Mutating a nanobody against a ferredoxin oxidoreductase subunit

The target was the delta subunit of a bacterial 2-oxoglutarate ferredoxin oxidoreductase.

Target sequence: MPKAVVLEKYCKSCRLCVDICPQKIMDISTRSNEKGYFVAACIDQEKCTGCTLCATVCPDVAIEVYK

Starting nanobody, numbered sequentially along the chain: QVQLVESGGGLVQPGGSLRLSCAASGFTYEPLVMAWFRQAPGKEREGVSWLRIRNGATTYVDSVKDRFTISRHNANNTVYLQMNMLKPEDTAIYYCAAVAYSEYYEYGRLYMYWGQGTQVTVSS

In silico complex, binder last:
């Protein structure tokens, strides 16, 4: 089952993964990392198709996609 | 300066076809993703189709799957959206978008660039 995982310490809240996701299942969470950024997260893993677009567009290489 | 210029929109009857074009210029580095979004009256802008430039992989939302095809001609950095079996629900302004590095903003930062949009109207 596909899933998208955000490596929270690298995320800088740029929102590209949110804007690009075809399923609209990425969003900025209420958790912050040690650097003060609110981190992105997948909010509905059941809808993830494993397309990898979020990982492709992340400038901080903070997203891993598993099939 | 990065520019995305859409063309090919218009009025078409249900069941008809249109081909949208997006002419991309001004990129220092090849985009990572090019995509089509649309915004219908009174609705939020939504993604329709995505193309990963490096490997050619495509993604579509379910509502357009098997009716729309995103493609690219490498020689002139033009991305197309072939739209077949058009329905009134496809009526929207269609926007070309690209994710790419920008030379003029913080070097090495990715940005999402947008075109001006082209109107597609599907009506009797």
């Amino acid at each position: 089952m596909p899933k998208a995982v955000v490596l929270e310490k690298y995320c800088k809240s740029c929102r590209l993964c949110v804007d690009i996701c075809p399923q609209k299942i990425m969003d900025i969470s209420t958790r912050s990392n040690e650097k003060g950024y609110f981190v992105a997260a997948c909010i509905d893993q059941e809808k993830c198709t494993g397309c990898t677009l979020c990982a492709t567009v992340c400038p901080d290489v903070a997203i891993e996609v598993y099939k | 300066q990065v520019q995305l210029v859409e063309s090919g929109g218009g009025l078409v009857q249900p069941g008809g076809s249109l081909r949208l074009s997006c002419a991309a210029s001004g990129f220092t580095y090849e985009p990572l993703v090019m995509a089509w979004f649309r915004q219908a009256p009174g609705k939020e802008r939504e993604g329709v189709s995505w193309l990963r430039i490096r490997n050619g992989a495509t993604t579509y939302v379910d509502s357009v799957k098997d009716r729309f095809t995103i493609s690219r001609h490498n020689a002139n950095n033009t991305v197309y959206l072939q739209m077949n079996m058009l329905k009134p629900e496809d009526t929207a302004i269609y926007y070309c978008a690209a994710v790419a590095y920008s030379e003029y903003y913080e070097y090495g930062r990715l940005y999402m660039y947008w075109g001006q949009g082209t109107q597609v109207t599907v009506s009797s």

All structures and binding outcomes here were computed predictions, and none was checked by experiment.

The first trial applied Thr59Met and Val99Arg to the starting nanobody, the initial template. Thr59 in CDR2 had rested against target Pro22 and Leu53, and Val99 in CDR3 against target Val57. The pair was a heavy loser for predicted binding. The variant could not be placed reliably on the target. A long, charged arginine may have fitted poorly against nonpolar Val57, although methionine could share the blame.

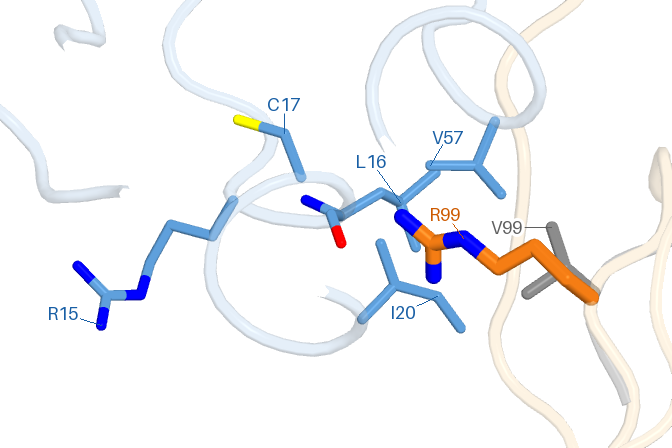
Val99Arg is overlaid on the template's pose near target Leu16, Ile20 and Val57, with the old side chain gray, the new one orange and target residues blue. The close-ups each come from a single predicted structure, whose polar contacts are dashed; the text counts only contacts that most of the models share.

The second trial made Tyr29Phe in CDR1, where the tyrosine had no consistent contact with the target. For this variant, predicted affinity declined steeply. No dependable binding mode emerged, and the contacts did not explain why one hydroxyl group mattered so much.

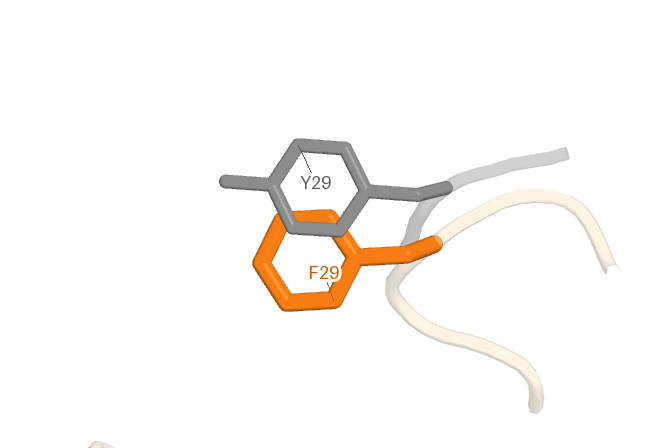
Tyr29Phe is shown with no target residue near enough to draw.

The third trial combined Val33Leu with Tyr111Leu. Val33 in CDR1 had packed against target Leu53 and Val57, while Tyr111 in CDR3 grazed target Leu16. The computed verdict was far worse. The model settled on no clear complex, perhaps because leucine was too large at position 33 or because the tyrosine had supported CDR3.

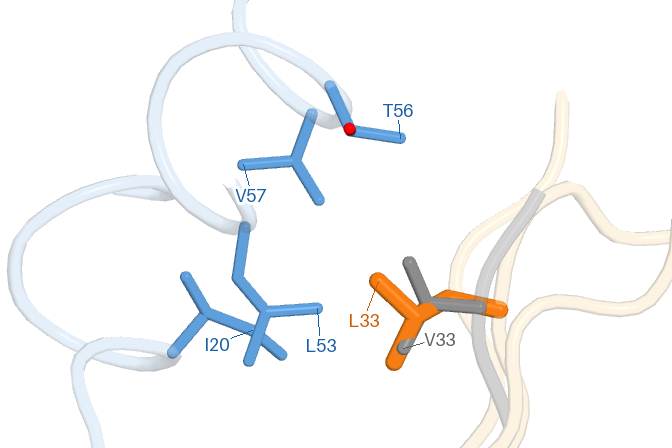
Val33Leu is shown with target Ile20, Leu53, Thr56 and Val57.

The fourth trial introduced Arg52Glu, Ala57Ile and Met112Phe. In CDR2, Arg52 had hydrogen-bonded to target Thr52 and leaned on target Leu53, while Ala57 made no lasting contact. Met112 in CDR3 had brushed target Leu16, Asp19 and Ile20. In the prediction, the set appeared to compromise binding. Glu52 kept the Leu53 contact and bonded to target Thr56 instead, Ile57 stayed unengaged, Phe112 packed against Asp19 and Ile20, and binder Leu110 reached Leu16. Reversing the charge at position 52 may have outweighed these additions, but it was not tested alone.

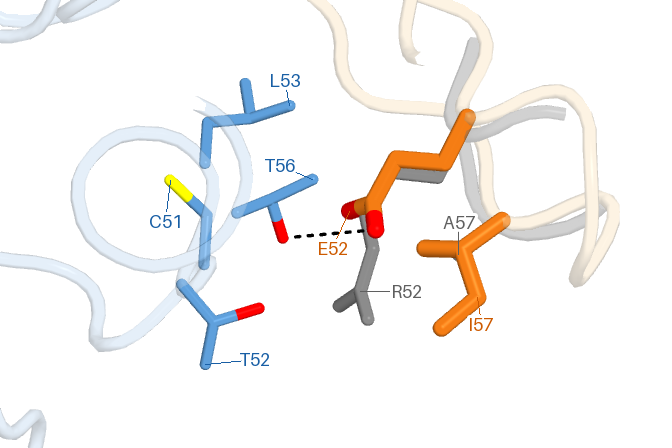
Arg52Glu and Ala57Ile are shown with target Thr52, Leu53 and Thr56.

The fifth trial made Leu32Met, Arg52Gly and Val99Ala. Leu32 in CDR1 had just reached target Thr56, Arg52 had engaged target Thr52 and Leu53, and Val99 had met target Val57. Against the target, these mutations made for a much worse predicted binder. Its placement became uncertain, plausibly because two contacting side chains were cut back at once.

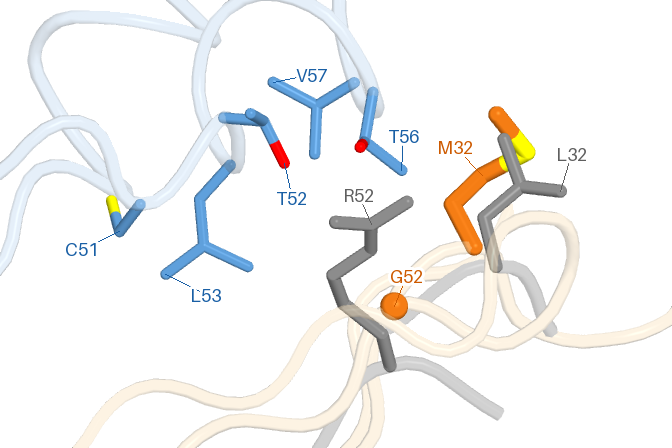
Arg52Gly and Leu32Met are shown with target Thr52, Leu53, Thr56 and Val57.

The sixth trial tested Arg52Leu alone, replacing the partner of target Thr52 and Leu53. What it produced was essentially unaltered predicted binding, and the template was retained. Leucine lost the hydrogen bond but still lay against target Leu53, suggesting that the charge and the bond were dispensable if some packing remained.

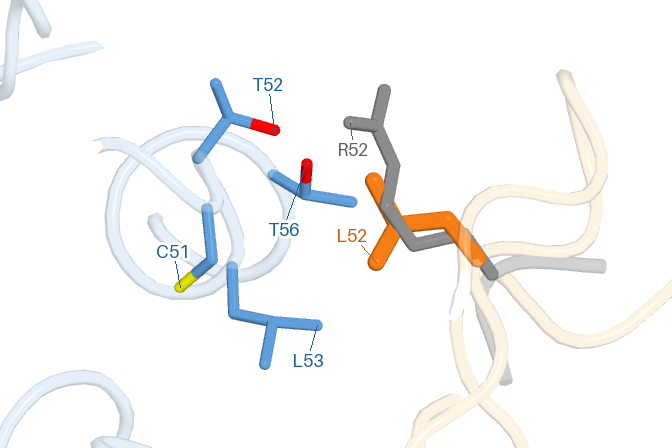
Arg52Leu is shown with target Cys51, Thr52, Leu53 and Thr56.

The seventh trial made Thr59Val, at the residue lying on target Pro22 and Leu53. It was a winner for predicted binding and entered the template. Valine kept both contacts and, in this model, added target Cys51. It resembles threonine in shape but carries a methyl in place of the hydroxyl, which probably suited this nonpolar patch.

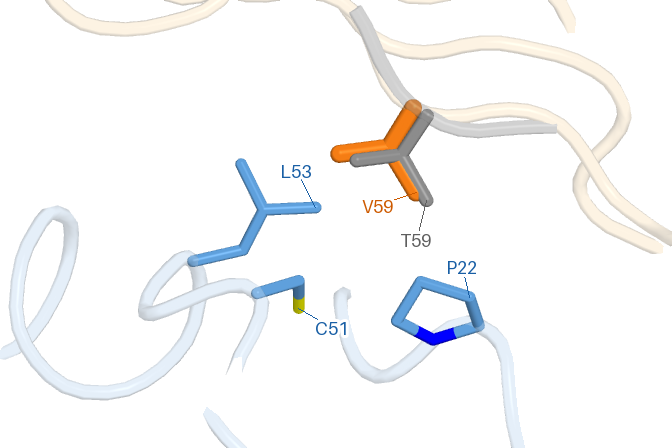
Thr59Val is shown with target Pro22, Cys51 and Leu53.

The eighth trial made Met112Leu in the new template, where methionine lay against target Asp19. Predicted affinity held about steady, and the mutation was not kept. Leucine made the same contact, so the two similarly sized side chains seemed interchangeable.

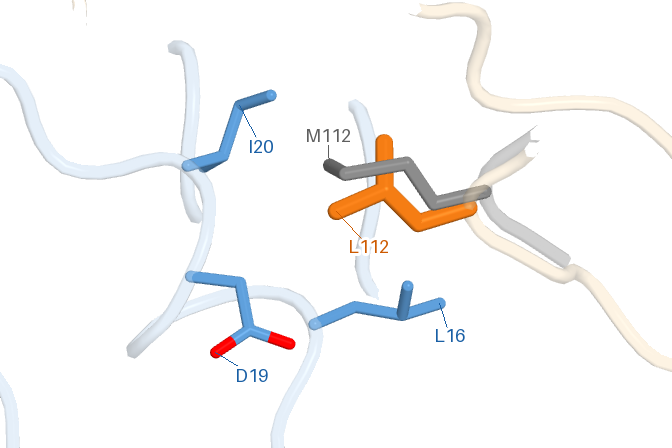
Met112Leu is shown with target Leu16, Asp19 and Ile20.

The ninth trial combined Arg52Asn with Tyr101Arg and Leu110Ala in CDR3. Arg52 had bonded to target Thr52 and packed against target Leu53 and Thr56. Tyr101 had no regular partner, and Leu110 had covered target Val57 and Pro59. The computed verdict was better, and all three joined the template. Asn52 hydrogen-bonded to Thr56, Arg101 skimmed target Cys58 and Pro59, and Ala110 kept only Pro59. Meanwhile, binder Val33 gained target Ile20 and Thr56, and binder Val99 gained target Leu16. The smaller alanine may have let these valines settle closer, though this trial could not divide the credit.

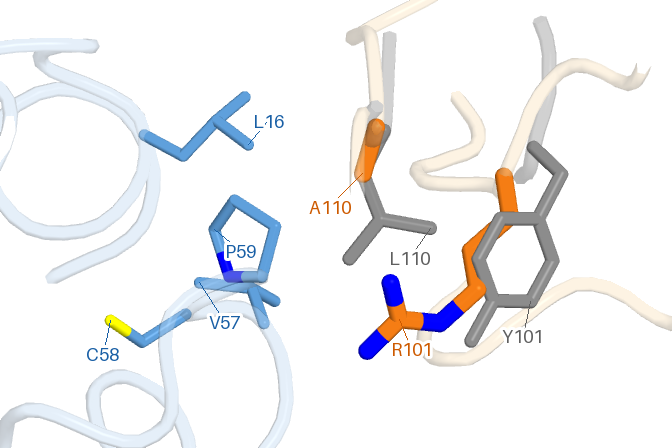
Leu110Ala and Tyr101Arg are shown with target Leu16, Val57, Cys58 and Pro59.

The tenth trial repeated Met112Leu, now that methionine only brushed target Leu16, Asp19 and Ile20. In the prediction it again appeared neutral, and the template stood. Leucine packed against Asp19, but a nonpolar side chain probably had little to gain from an acidic neighbor.

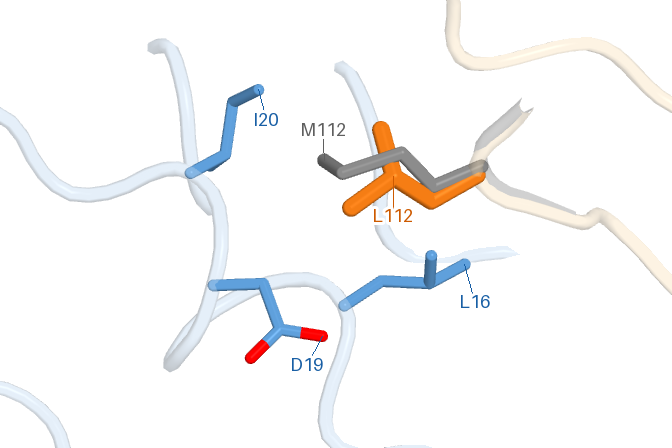
Met112Leu is shown beside target Leu16, Asp19 and Ile20.

The eleventh trial made Val33Thr, at a residue nestled among target Ile20, Leu53, Thr56 and Val57. This made for a far worse predicted binder. No convincing complex was found. Since the shape hardly changed, the likely cost was burying a hydroxyl in mostly hydrophobic surroundings.

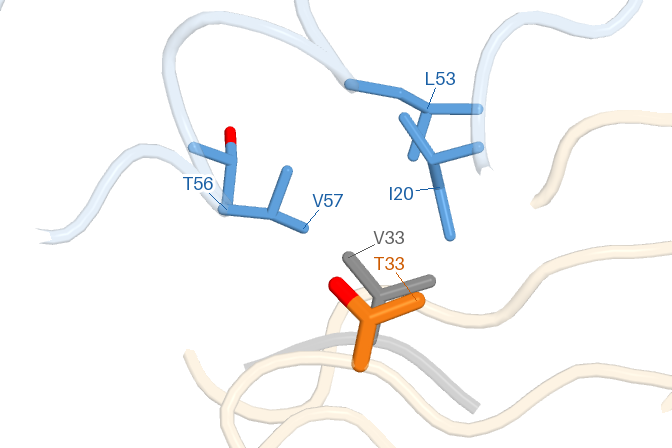
Val33Thr is shown with target Ile20, Leu53, Thr56 and Val57.

The twelfth trial paired Val59Thr with Met112Leu. Val59 had rested on target Pro22 and Leu53, and Met112 had lightly touched target Leu16, Asp19 and Ile20. What the pair produced was weaker predicted binding. Thr59 kept only Pro22, while Leu112 met Asp19. Because Met112Leu alone had been neutral in this template, the returning hydroxyl at position 59 was the probable cause.

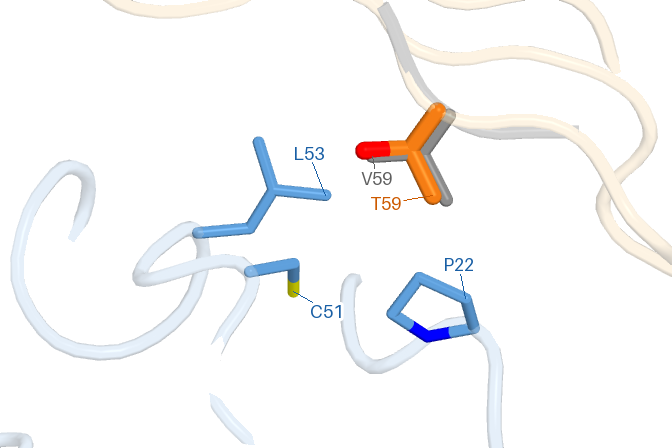
Val59Thr is shown with target Pro22, Cys51 and Leu53.

The thirteenth trial made Tyr111Val and Met112Asn. Both old residues had grazed target Leu16, and the methionine also target Asp19 and Ile20. The pair lost badly on predicted binding. The nanobody had no well-defined position on the target. Such faint contacts hardly explained the result, although the second large loss involving Tyr111 hinted at a role in shaping CDR3.

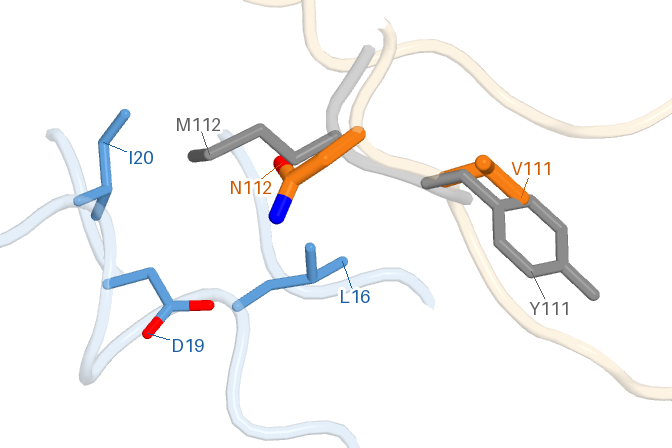
Met112Asn and Tyr111Val are shown with target Leu16, Asp19 and Ile20.

The fourteenth trial introduced Ile53Leu in CDR2 and Gly108Asp in CDR3. Binder Ile53 had made no persistent contact, and Gly108 had only skimmed target Pro59. For this variant, predicted affinity improved, and it became the template. Neither new side chain consistently touched the target, but binder Asn52 added packing against target Thr56. An indirect adjustment of the loops was plausible, and either mutation could have been responsible.

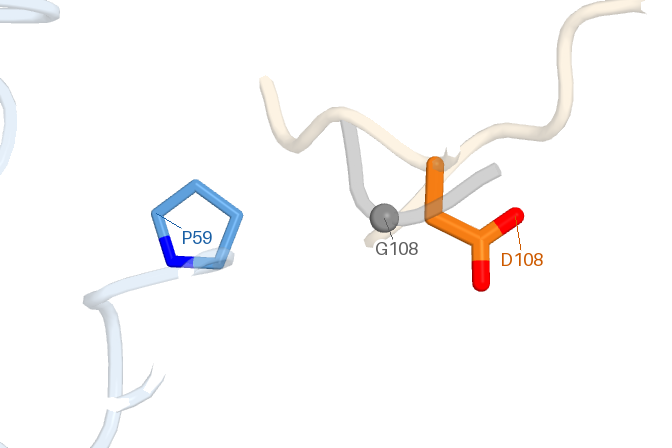
Gly108Asp is shown with target Pro59.

The fifteenth trial combined Val99Asp, Arg101Phe and Tyr111Ile. Val99 had packed against target Leu16 and Val57, and Tyr111 had grazed Leu16. Arg101 by now lay on target Pro59 and hydrogen-bonded to its backbone. The computed verdict was far worse. No trustworthy complex remained. Placing a charge against two hydrophobic residues was a likely cause, but losing the arginine's bond or the tyrosine could also have contributed.

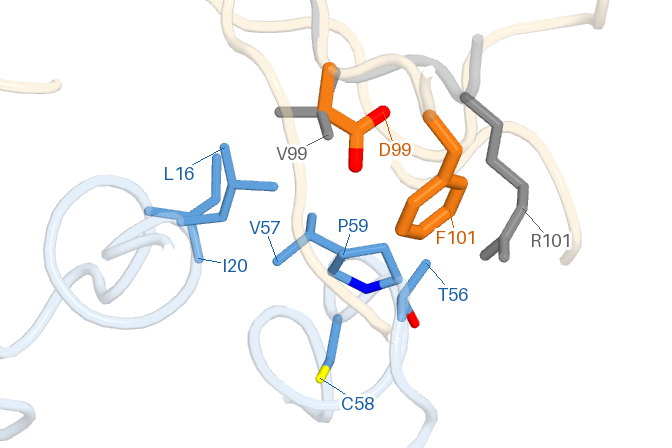
Val99Asp and Arg101Phe are overlaid on the template's pose near target Leu16, Val57 and Pro59.

The sixteenth trial made Asn52Gly, Val59Thr and Arg101Tyr. Asn52 had packed against target Leu53 and Thr56, bonding to the latter, while Val59 covered target Pro22 and Leu53 and Arg101 held target Pro59. In the prediction, the set appeared to compromise binding severely. Gly52 lost contact, Thr59 kept both partners, and Tyr101 touched Pro59 without the backbone bond. Binder Val33 also lost target Ile20, and binder Asp108 came close to target Asp60. Lost hydrogen bonds, looser packing and charge repulsion may all have added up.

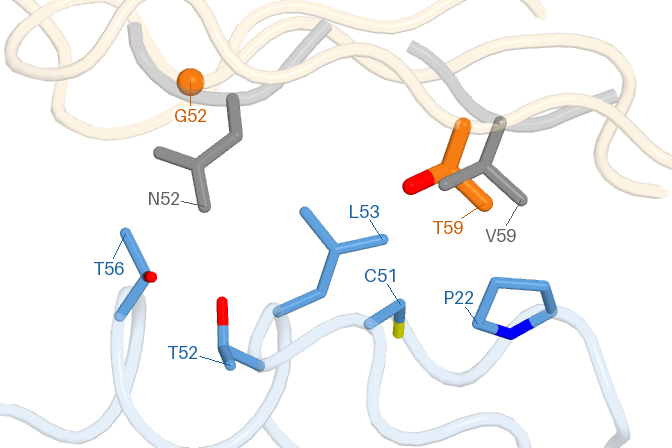
Val59Thr and Asn52Gly are shown with target Pro22, Leu53 and Thr56.

The seventeenth trial tested Ala110Leu alone, where alanine had sat against target Pro59. This made for a worse predicted binder. Leucine reached target Leu16, Val57 and Pro59, but binder Val33 lost target Thr56 and binder Val99 lost Leu16. The larger residue seemed to prop the interface open, gaining contacts at its neighbors' expense. This supported a role for Leu110Ala in the ninth trial's gain.

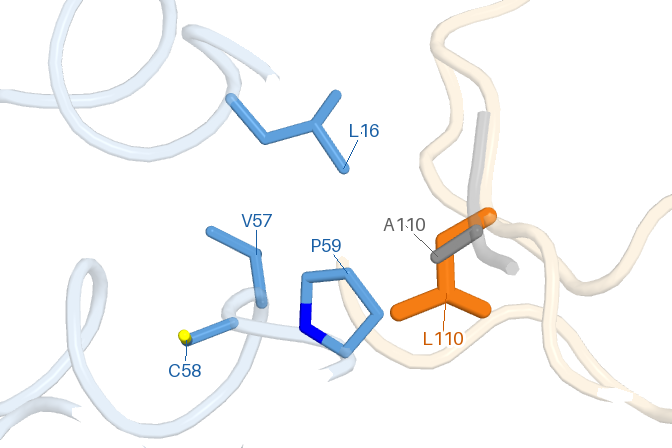
Ala110Leu is shown with target Leu16, Val57, Cys58 and Pro59.

The eighteenth trial combined Asn52Gly, Asn55Gly and Val59Thr, all in CDR2. Asn52 had engaged target Leu53 and Thr56, Asn55 had brushed target Thr52, and Val59 had rested on target Pro22 and Leu53. What the three produced was much weaker predicted binding. Neither glycine held a contact, Thr59 kept only Pro22, and binder Val33 lost target Ile20. The glycines probably removed packing and loosened the loop, compounding the cost of threonine.

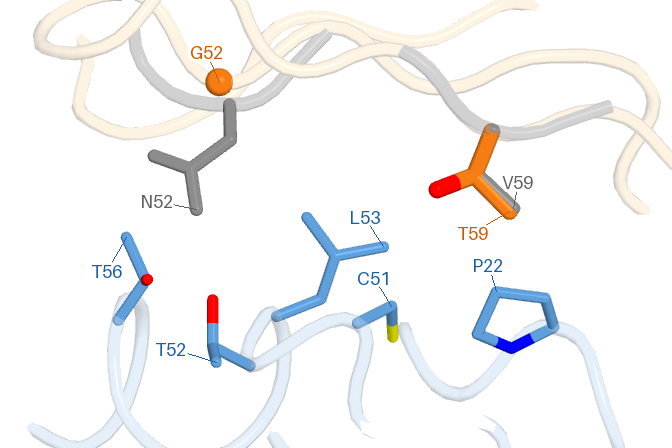
Val59Thr and Asn52Gly are shown with target Pro22, Thr52, Leu53 and Thr56.

The best design was the template from the fourteenth trial, carrying Arg52Asn, Ile53Leu, Thr59Val, Tyr101Arg, Gly108Asp and Leu110Ala. Its interface was modelled with confidence, and it was predicted to bind far better than the starting nanobody.

Final sequence: QVQLVESGGGLVQPGGSLRLSCAASGFTYEPLVMAWFRQAPGKEREGVSWLNLRNGATVYVDSVKDRFTISRHNANNTVYLQMNMLKPEDTAIYYCAAVARSEYYEYDRAYMYWGQGTQVTVSS

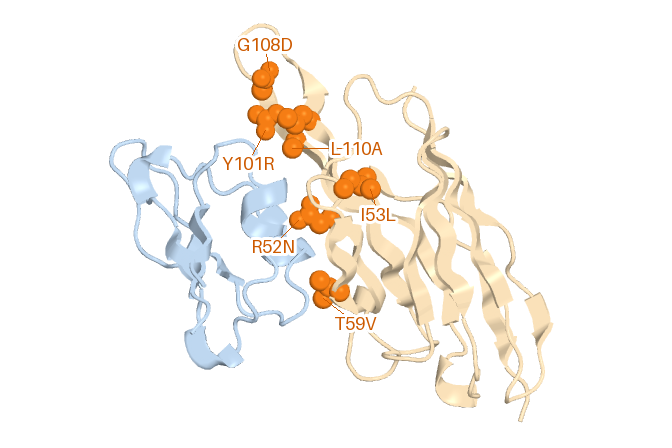
The whole final complex is shown with the target pale blue, the binder pale orange and the side chains that differ from the start as orange spheres.

The predictions favored compact nonpolar side chains against a largely hydrophobic target surface, formed by helical Leu16, Ile20, Leu53, Thr56 and Val57 and the loop residues Pro22 and Pro59. Binder Val33, Val59 and Val99 supplied much of this packing, and a small alanine at position 110 appeared to leave room for it. Binder Trp50, never mutated, lay against target Ile20, Pro22 and Leu53 and hydrogen-bonded to the Ile20 backbone, while binder Arg54 rested on target Thr56. Asn52 and Arg101 of the binder added hydrogen bonds to target Thr56 and the Pro59 backbone, respectively, although neither was tested alone.

The clearest things to avoid in the binder, according to the predictions, were threonine in place of valine at 33 or 59, a bulky leucine at 110, and loss of the Tyr29 hydroxyl. Combined mutations also argued, less directly, against glycine or glutamate at 52, a larger residue at 33, and replacing Val99 or Tyr111. Overall, the models preferred a close fit across the whole nonpolar patch to extra contacts from one large side chain.